Scientist: The target is the lipopolysaccharide transport periplasmic protein LptA from Acidihalobacter, possibly just one domain: MPIIRYCLASCTAALLFAAPTWAATNTLAASRAPVHISADHFRFDQPKGIGNYSGNVIVTQAKLIIKGAKLTILAPQNGTLKKLTMTGNLAAFQDVTTTGKAVSGQALRMEYDPAKQQIVLLGKARVEQSGNTFRAARIVYDIRHDLVDAGAPGQRIEATFKPASATTGTAHKP

The starting design is a 66-residue minibinder: MYRVTLPDGRVYDVDADGRALAGPDPTRAVLFRSDDDPSVVHIFYVKDGRAPHEIYELPAEAVERL

Folding the sequences together gives this model.
């Protein structure tokens, strides 16, 4: 109960809450939000904390949504989610940044690390962020900082930038 | 025996083995807590032909001994 010193007793019917109040919509850290997994088929090895899911798999955490055909999760000793790996034809994610901007991506394989707030996209990877498009064999998307790091040794990237925002040179990797 | 209250308003009464005795769809719901981090609750149930798995970090007051 926050500050109740005031005598605003005119609201005697003020017990409005049958339901818990949502104290944290503006302060909810995405990495600590509940994880929801839905699939057609599921097998969880409780002693090892390994889950395998298949068939229209959907994972949500806060505004992050990851979809694909097959999912493996690691949550040792029934603890927090440490890692998930989604595969599909293609696997996809979508998110909304803290500034309200949409970001999305797709790849053959995605690896999400909630503690790092990081998604690694592998194989035919594409990320769309604020009108910018990035394509590479490997892309790392940093959710916390809304940063895209594309490329791998010996592989080329393709980037298309929205020209009205800034003059950013096209980055080429050998 | 425990009562678990989730942020979305769902409430489960759970026996010592993790089986839900009361709550939404209790006949198919199982709840586990981490031995190393008892604030973490895993919930497994069946809904609409699918098998949802949810992982919550809960404050201490969300888990009440009955």
């Amino acid at each position: 109960m926050p500050i109740i010193r005031y005598c605003l007793a005119s609201c005697t019917a003020a017990l409005l809450f049958a339901a818990p109040t949502w104290a944290a919509t503006n302060t909810l850290a995405a990495s600590r939000a509940p994880v929801h997994i839905s699939a057609d088929h599921f097998r969880f090895d409780q002693p090892k904390g390994i889950g395998n899911y298949s068939g229209n798999v959907i994972v949500t955490q806060a505004k992050l949504i990851i979809k694909g055909a097959k999912l493996t999760i690691l949550a040792p000793q029934n603890g927090t989610l440490k890692k998930l790996t989604m595969t599909g034809n293609l696997a996809a994610f979508q998110d909304v940044t803290t500034t309200g901007k949409a970001v999305s991506g797709q790849a053959l394989r995605m690896e999400y690390d909630p503690a790092k707030q990081q998604i690694v996209l592998l194989g035919k990877a594409r990320v769309e962020q604020s009108g910018n498009t990035f394509r590479a064999a490997r892309i790392v998307y940093d959710i916390r900082h809304d940063l895209v790091d594309a490329g791998a040794p010996g592989q080329r990237i393709e980037a298309t930038f929205k020209p009205a925002s800034a003059t950013t040179g096209t980055a080429h990797k050998p | 025996m425990y009562r678990v209250t989730l942020p979305d308003g769902r409430v489960y009464d759970v026996d010592a083995d993790g089986r839900a005795l009361a709550g939404p769809d209790p006949t198919r719901a199982v709840l586990f807590r981490s031995d190393d981090d008892p604030s973490v609750v895993h919930i497994f149930y069946v809904k609409d032909g699918r098998a949802p798995h949810e992982i919550y970090e809960l404050p201490a007051e969300a888990v009440e001994r009955l």

How does it sit?

Colleague: Its fifth strand pairs with the target's V35 and I37 through backbone hydrogen bonds, while its third and fourth strands lie against target F42, F44 and the N78–T80 loop. Every structure and outcome here is computed; no affinity is measured.

Scientist: Binder F32 rests on target Q46 and N78. Binder R50 forms a salt bridge with target D40 and hydrogen-bonds to S38 and N56. Do F32L and R50H raise binding?

Colleague: They don't; predicted binding falls sharply, with no reliable pose. Histidine is shorter and mostly neutral, so it probably cannot replace arginine, though F32L may contribute.

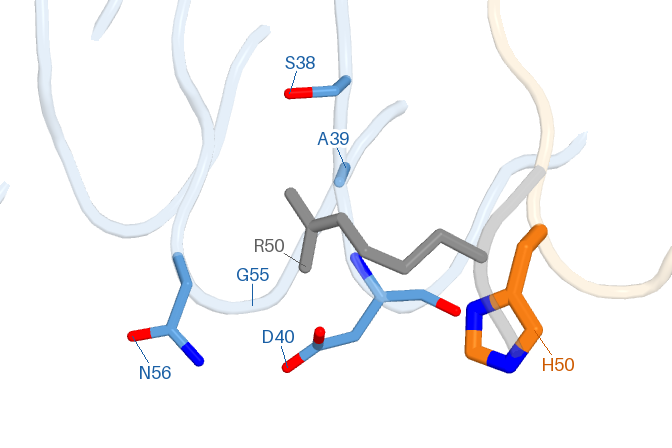
R50H near target S38, D40 and N56, with the old side chain gray, the new one orange and target residues blue. The close-ups each come from a single predicted structure, whose polar contacts are dashed; the discussion ignores those that don't recur across predictions.

Scientist: How do D36N and E54D change affinity? Binder D36 has no steady contact; E54 hydrogen-bonds to target H36 and lies against it.

Colleague: They are predicted to lower it greatly, leaving the placement uncertain. Aspartate keeps the charge but may be too short to reach target H36.

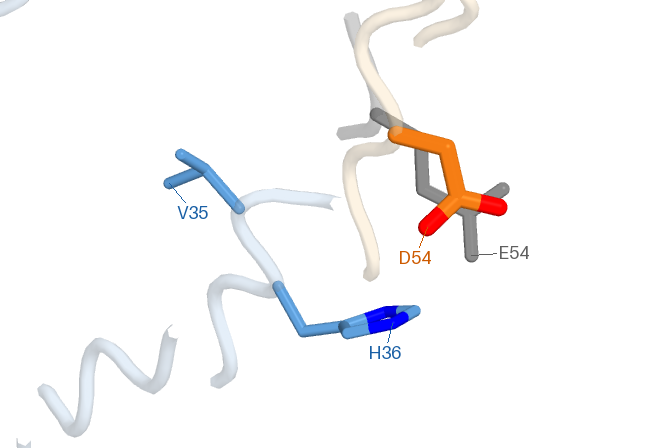
E54D beside target V35 and H36.

Scientist: Consider F44N and E57D. Binder F44 meets the target's F42 and F44, and E57 pairs with target R32. Is binding raised, lowered or preserved?

Colleague: Lowered substantially in the prediction, with no dependable pose. A small polar amide probably suits that aromatic patch poorly, and the shorter acid may miss its partner.

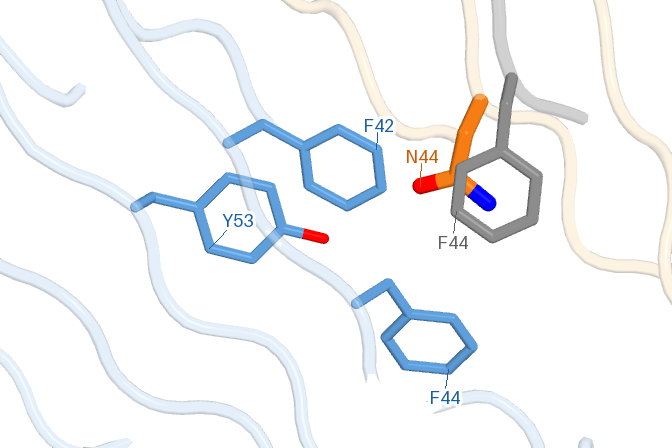
F44N near target F42, F44 and Y53.

Scientist: Do F32H and R50S, replacing the ring on target Q46 and N78 and the arginine at target D40, raise binding?

Colleague: No, computed binding drops steeply and no convincing pose emerges. Serine cannot form the salt bridge, a plausible but unisolated cause.

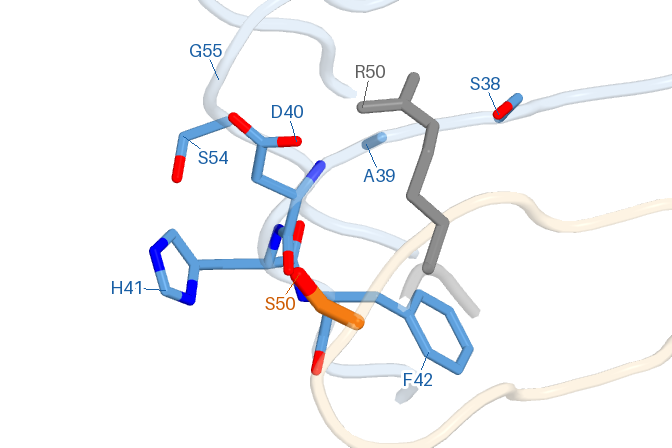
R50S laid onto the earlier design's pose, near target S38, A39 and D40.

Scientist: What do G23D and P52F do to affinity? Binder G23 has no steady contact, and P52 grazes target H36 and I37.

Colleague: They raise predicted affinity greatly, making this the running best. Binder F52 lies on target S38, and D23 brushes target F44. Proline lacks a backbone NH and fits strands poorly, so replacing it may steady the pairing strand.

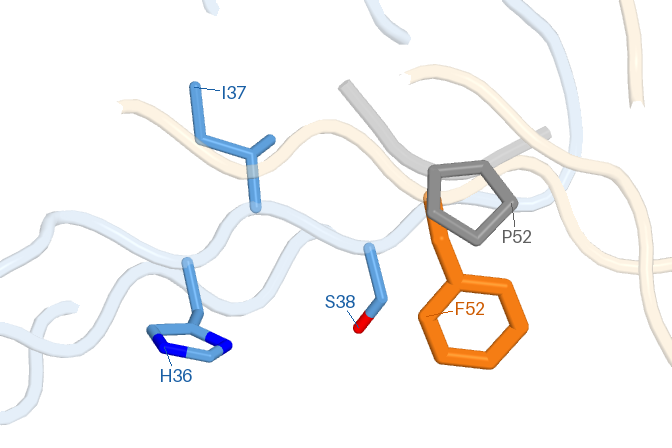
P52F beside target H36, I37 and S38.

Scientist: Take V40T and H53E. Binder V40 sits on target G79; H53 bonds to target I37's backbone and to Y53, which it also leans on. Higher, lower or preserved?

Colleague: Preserved, by prediction, so the running best stays. The pose shifts: binder E53 keeps both bonds and T40 bonds to target N78's backbone, but F32 leaves that loop. Gains and losses may cancel.

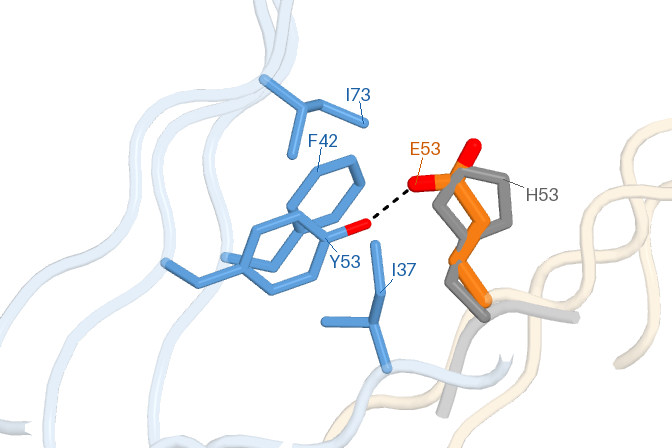
H53E near target I37, F42, Y53 and I73.

Scientist: Binder P7 and A62 both touch target W22. Say whether P7V and A62I raise binding.

Colleague: They don't; modelled binding falls. The pose shifts, and both positions lose target W22, as does binder P59. Branched side chains may fit less snugly around the tryptophan.

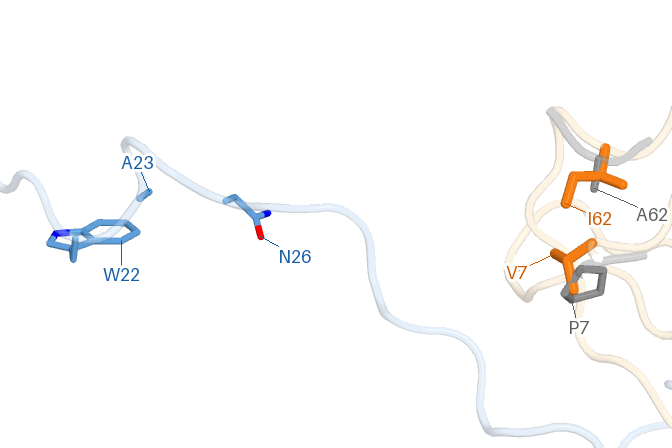
P7V and A62I near target W22, A23 and N26.

Scientist: Binder L21 rests on target F44, which D23 only brushes. How do L21I and D23V change affinity?

Colleague: Predicted affinity is about unchanged, and neither is kept. Both lose contact, so this loop seems dispensable, hinting that P52F mattered more than G23D earlier.

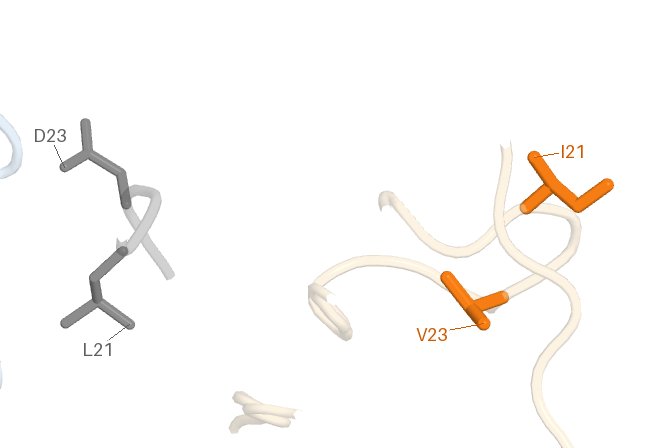
L21I and D23V, with the old binder laid onto the new pose and no target residue close enough to draw.

Scientist: Consider P38G with H53E. Binder P38 skims target R32, and H53 engages target I37 and Y53. Which way does binding go?

Colleague: Up, in the prediction, and this becomes the running best. The pose shifts: binder E53 keeps its bonds and presses on target I37, G38 grazes G79, and R33 gains target P76 and Q77. Glycine's flexibility may permit this, since H53E brought no gain alongside V40T, but neither mutation is tested alone.

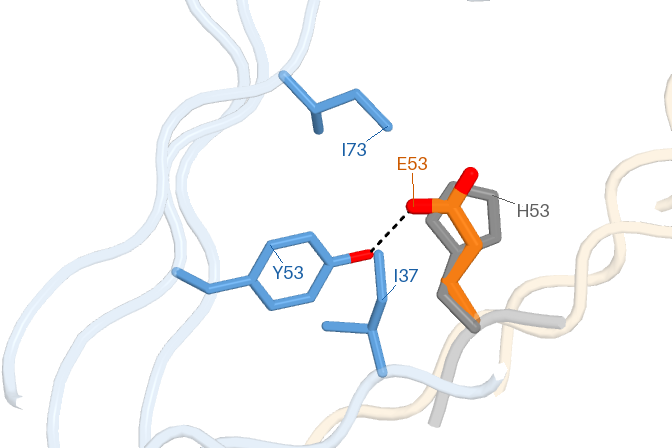
H53E near target I37, Y53 and I73.

Scientist: Binder H42 now lies on target P76, and E54 on target H36. Do H42V and E54A raise binding?

Colleague: No, they are expected to lower it. Valine still touches target P76, but alanine only skims V35 and H36, so lost coverage there is a likely cost.

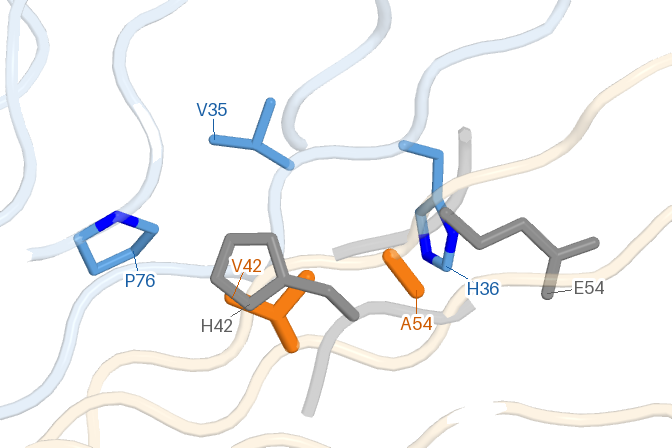
E54A and H42V near target V35, H36 and P76.

Scientist: How about affinity with S34V and E57P? Binder S34 grazes target N78 and G79, and E57 rests on target L81.

Colleague: Probably lower, as computed. Binder V34 has no steady contact, P57 touches target R32 instead, and R33 loses target P76 and Q77. Proline may distort the pairing strand.

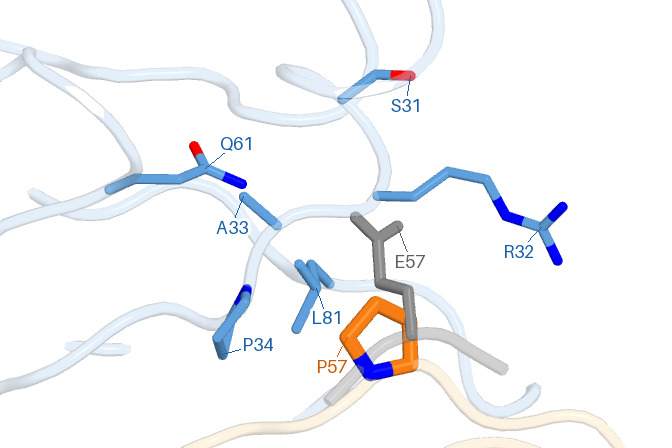
E57P near target R32, P34 and L81.

Scientist: Take R50N and E57H, replacing the binder's partners for target D40 and L81. Is binding raised, lowered or preserved?

Colleague: Predicted binding is much lower. Binder H57 adds a bond to target L81's backbone, but N50 scarcely reaches A39 and D40. The missing salt bridge and hydrogen bonds probably outweigh that gain.

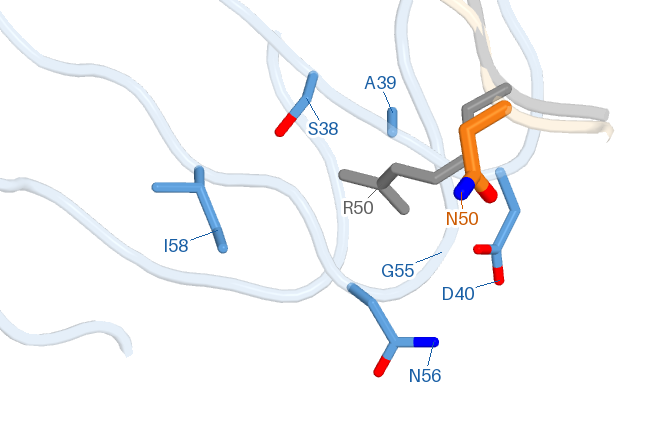
R50N near target S38, A39, D40 and N56.

Scientist: Binder L6 has no steady contact, while D35 hydrogen-bonds to target G79's backbone. Do L6V and D35E raise binding?

Colleague: They don't; the model has it falling heavily. Binder E35 bonds to target T80 instead, and S39 loses its backbone bond with G79. The longer acid may disturb a close fit, though L6V could affect the fold.

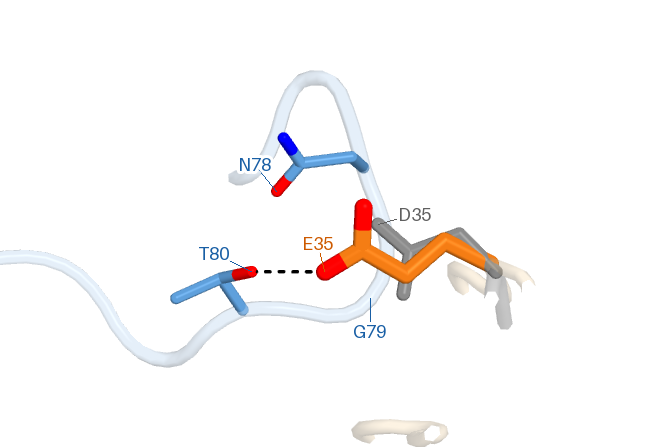
D35E beside target N78, G79 and T80.

Scientist: How do T5V and D35R change affinity? Binder T5 has no steady contact; D35 holds that bond to target G79.

Colleague: They lower the predicted affinity. Binder V5 brushes target W22, while R35 rests on N78 without the bond, and R33 loses target P76 and Q77. This loop seems to prefer a short hydrogen-bond acceptor.

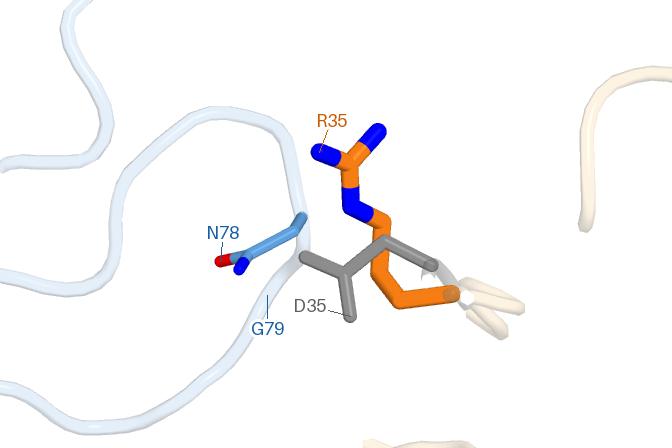
D35R beside target N78 and G79.

Scientist: Consider F52Y and E54W, where the old residues lie on target S38 and H36 respectively. What happens to binding?

Colleague: It is predicted to hold, so the running best stands. Both keep their partners; binder Y52 adds target H36 and W54 adds P34. Reach may matter more than charge at 54.

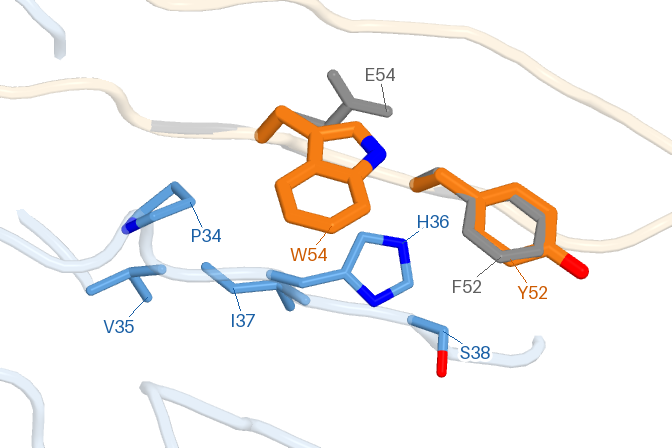
F52Y and E54W along target P34 to S38.

Scientist: Binder R50 bridges to target D40, and A51 pairs with target A39's backbone. Say whether R50G and A51Y raise binding.

Colleague: They don't; computed binding declines. Binder G50 only grazes target A39, while Y51 keeps the pairing and covers D40, H41 and F42, perhaps partly offsetting the lost arginine.

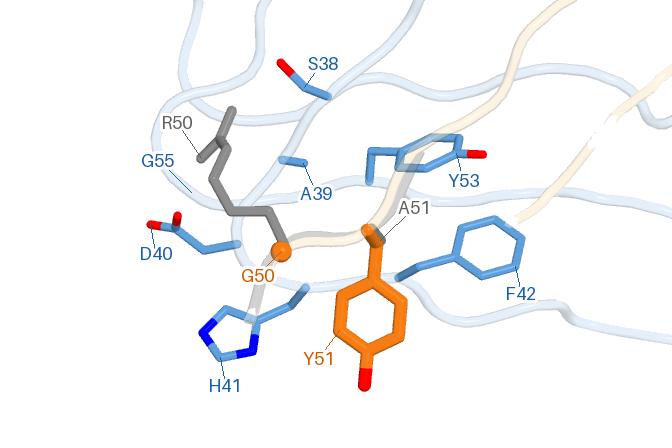
A51Y and R50G near target A39, D40, H41 and F42.

Scientist: Binder L31 lightly touches target P76, and A51 has that bond to A39. How do L31W and A51G change affinity?

Colleague: Predicted affinity is far lower. Binder G51 keeps the bond and W31 reaches target Q46, but R33 and D35 lose contacts with the target's P76–G79 loop. Bulky tryptophan may displace them, or glycine may loosen the strand.

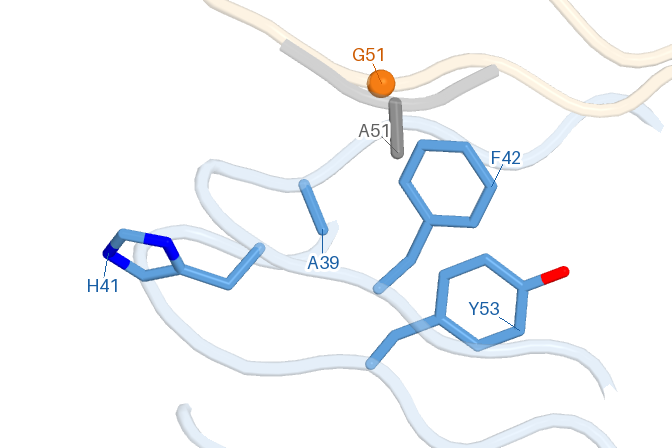
A51G near target A39, H41, F42 and Y53.

Scientist: Take S39L and P59F. Binder S39 shares a backbone bond with target G79, and P59 sits on target W22. Is binding raised, lowered or preserved?

Colleague: Lowered greatly, as modelled. The pose shifts, binder L39 loses contact, F59 moves to target S31, and D35 loses its G79 bond. Either larger residue could be crowding its site.

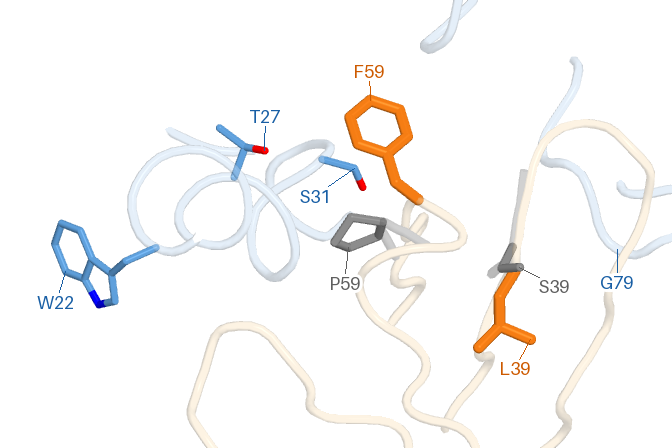
P59F and S39L near target W22, S31 and G79.

Scientist: Binder E57 rests on target L81, and E61 on target W22. Do E57Q and E61Q raise binding?

Colleague: No, predicted binding is flat, and neither is kept. Binder Q57 retains target L81 and bonds to S31's backbone, while Q61 loses contact. Neither charge seems essential.

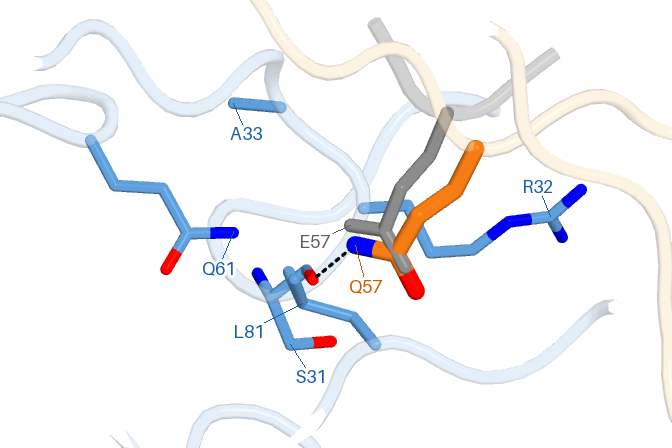
E57Q near target S31, R32 and L81.

Scientist: Which design is best overall?

Colleague: The one carrying G23D, P38G, P52F and H53E, predicted to bind far better than the start, with a confident interface: MYRVTLPDGRVYDVDADGRALADPDPTRAVLFRSDDDGSVVHIFYVKDGRAFEEIYELPAEAVERL

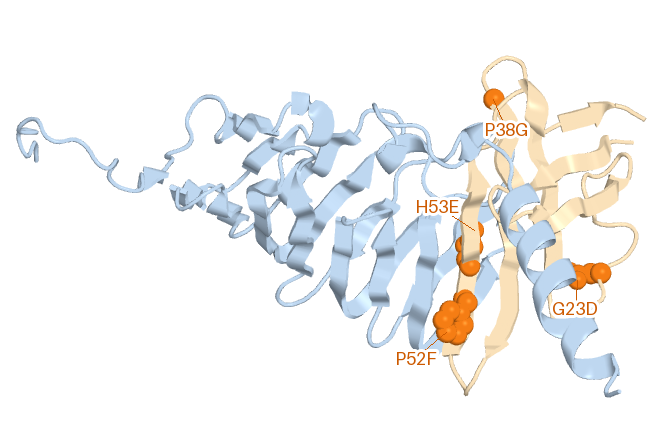
The final complex, with the target pale blue, the binder pale orange and side chains that differ from the start as orange spheres.

Scientist: What does this target want from a binder?

Colleague: The predictions favor a strand pairing through binder 51, 53 and 55 with target A39, I37 and V35. Along it, they favor arginine at 50 for target D40 and S38, an aromatic at 52, a hydrogen-bonding residue at 53 for target Y53, and enough length at 54 to cover target H36. Glutamate or glutamine suits 57, against target L81.

At the target's P76–T80 loop, they favor binder R33, a short acid at 35, flexible G38 and small S39, with the rings of H42 and F44 on target P76. Compact binder P7, P59 and A62 suit target W22.

They argue against replacing R50, putting proline in the pairing strand, lengthening 35 or adding bulk at 31, 39 or 59. Since the mutations come in pairs, each single-position preference remains an inference.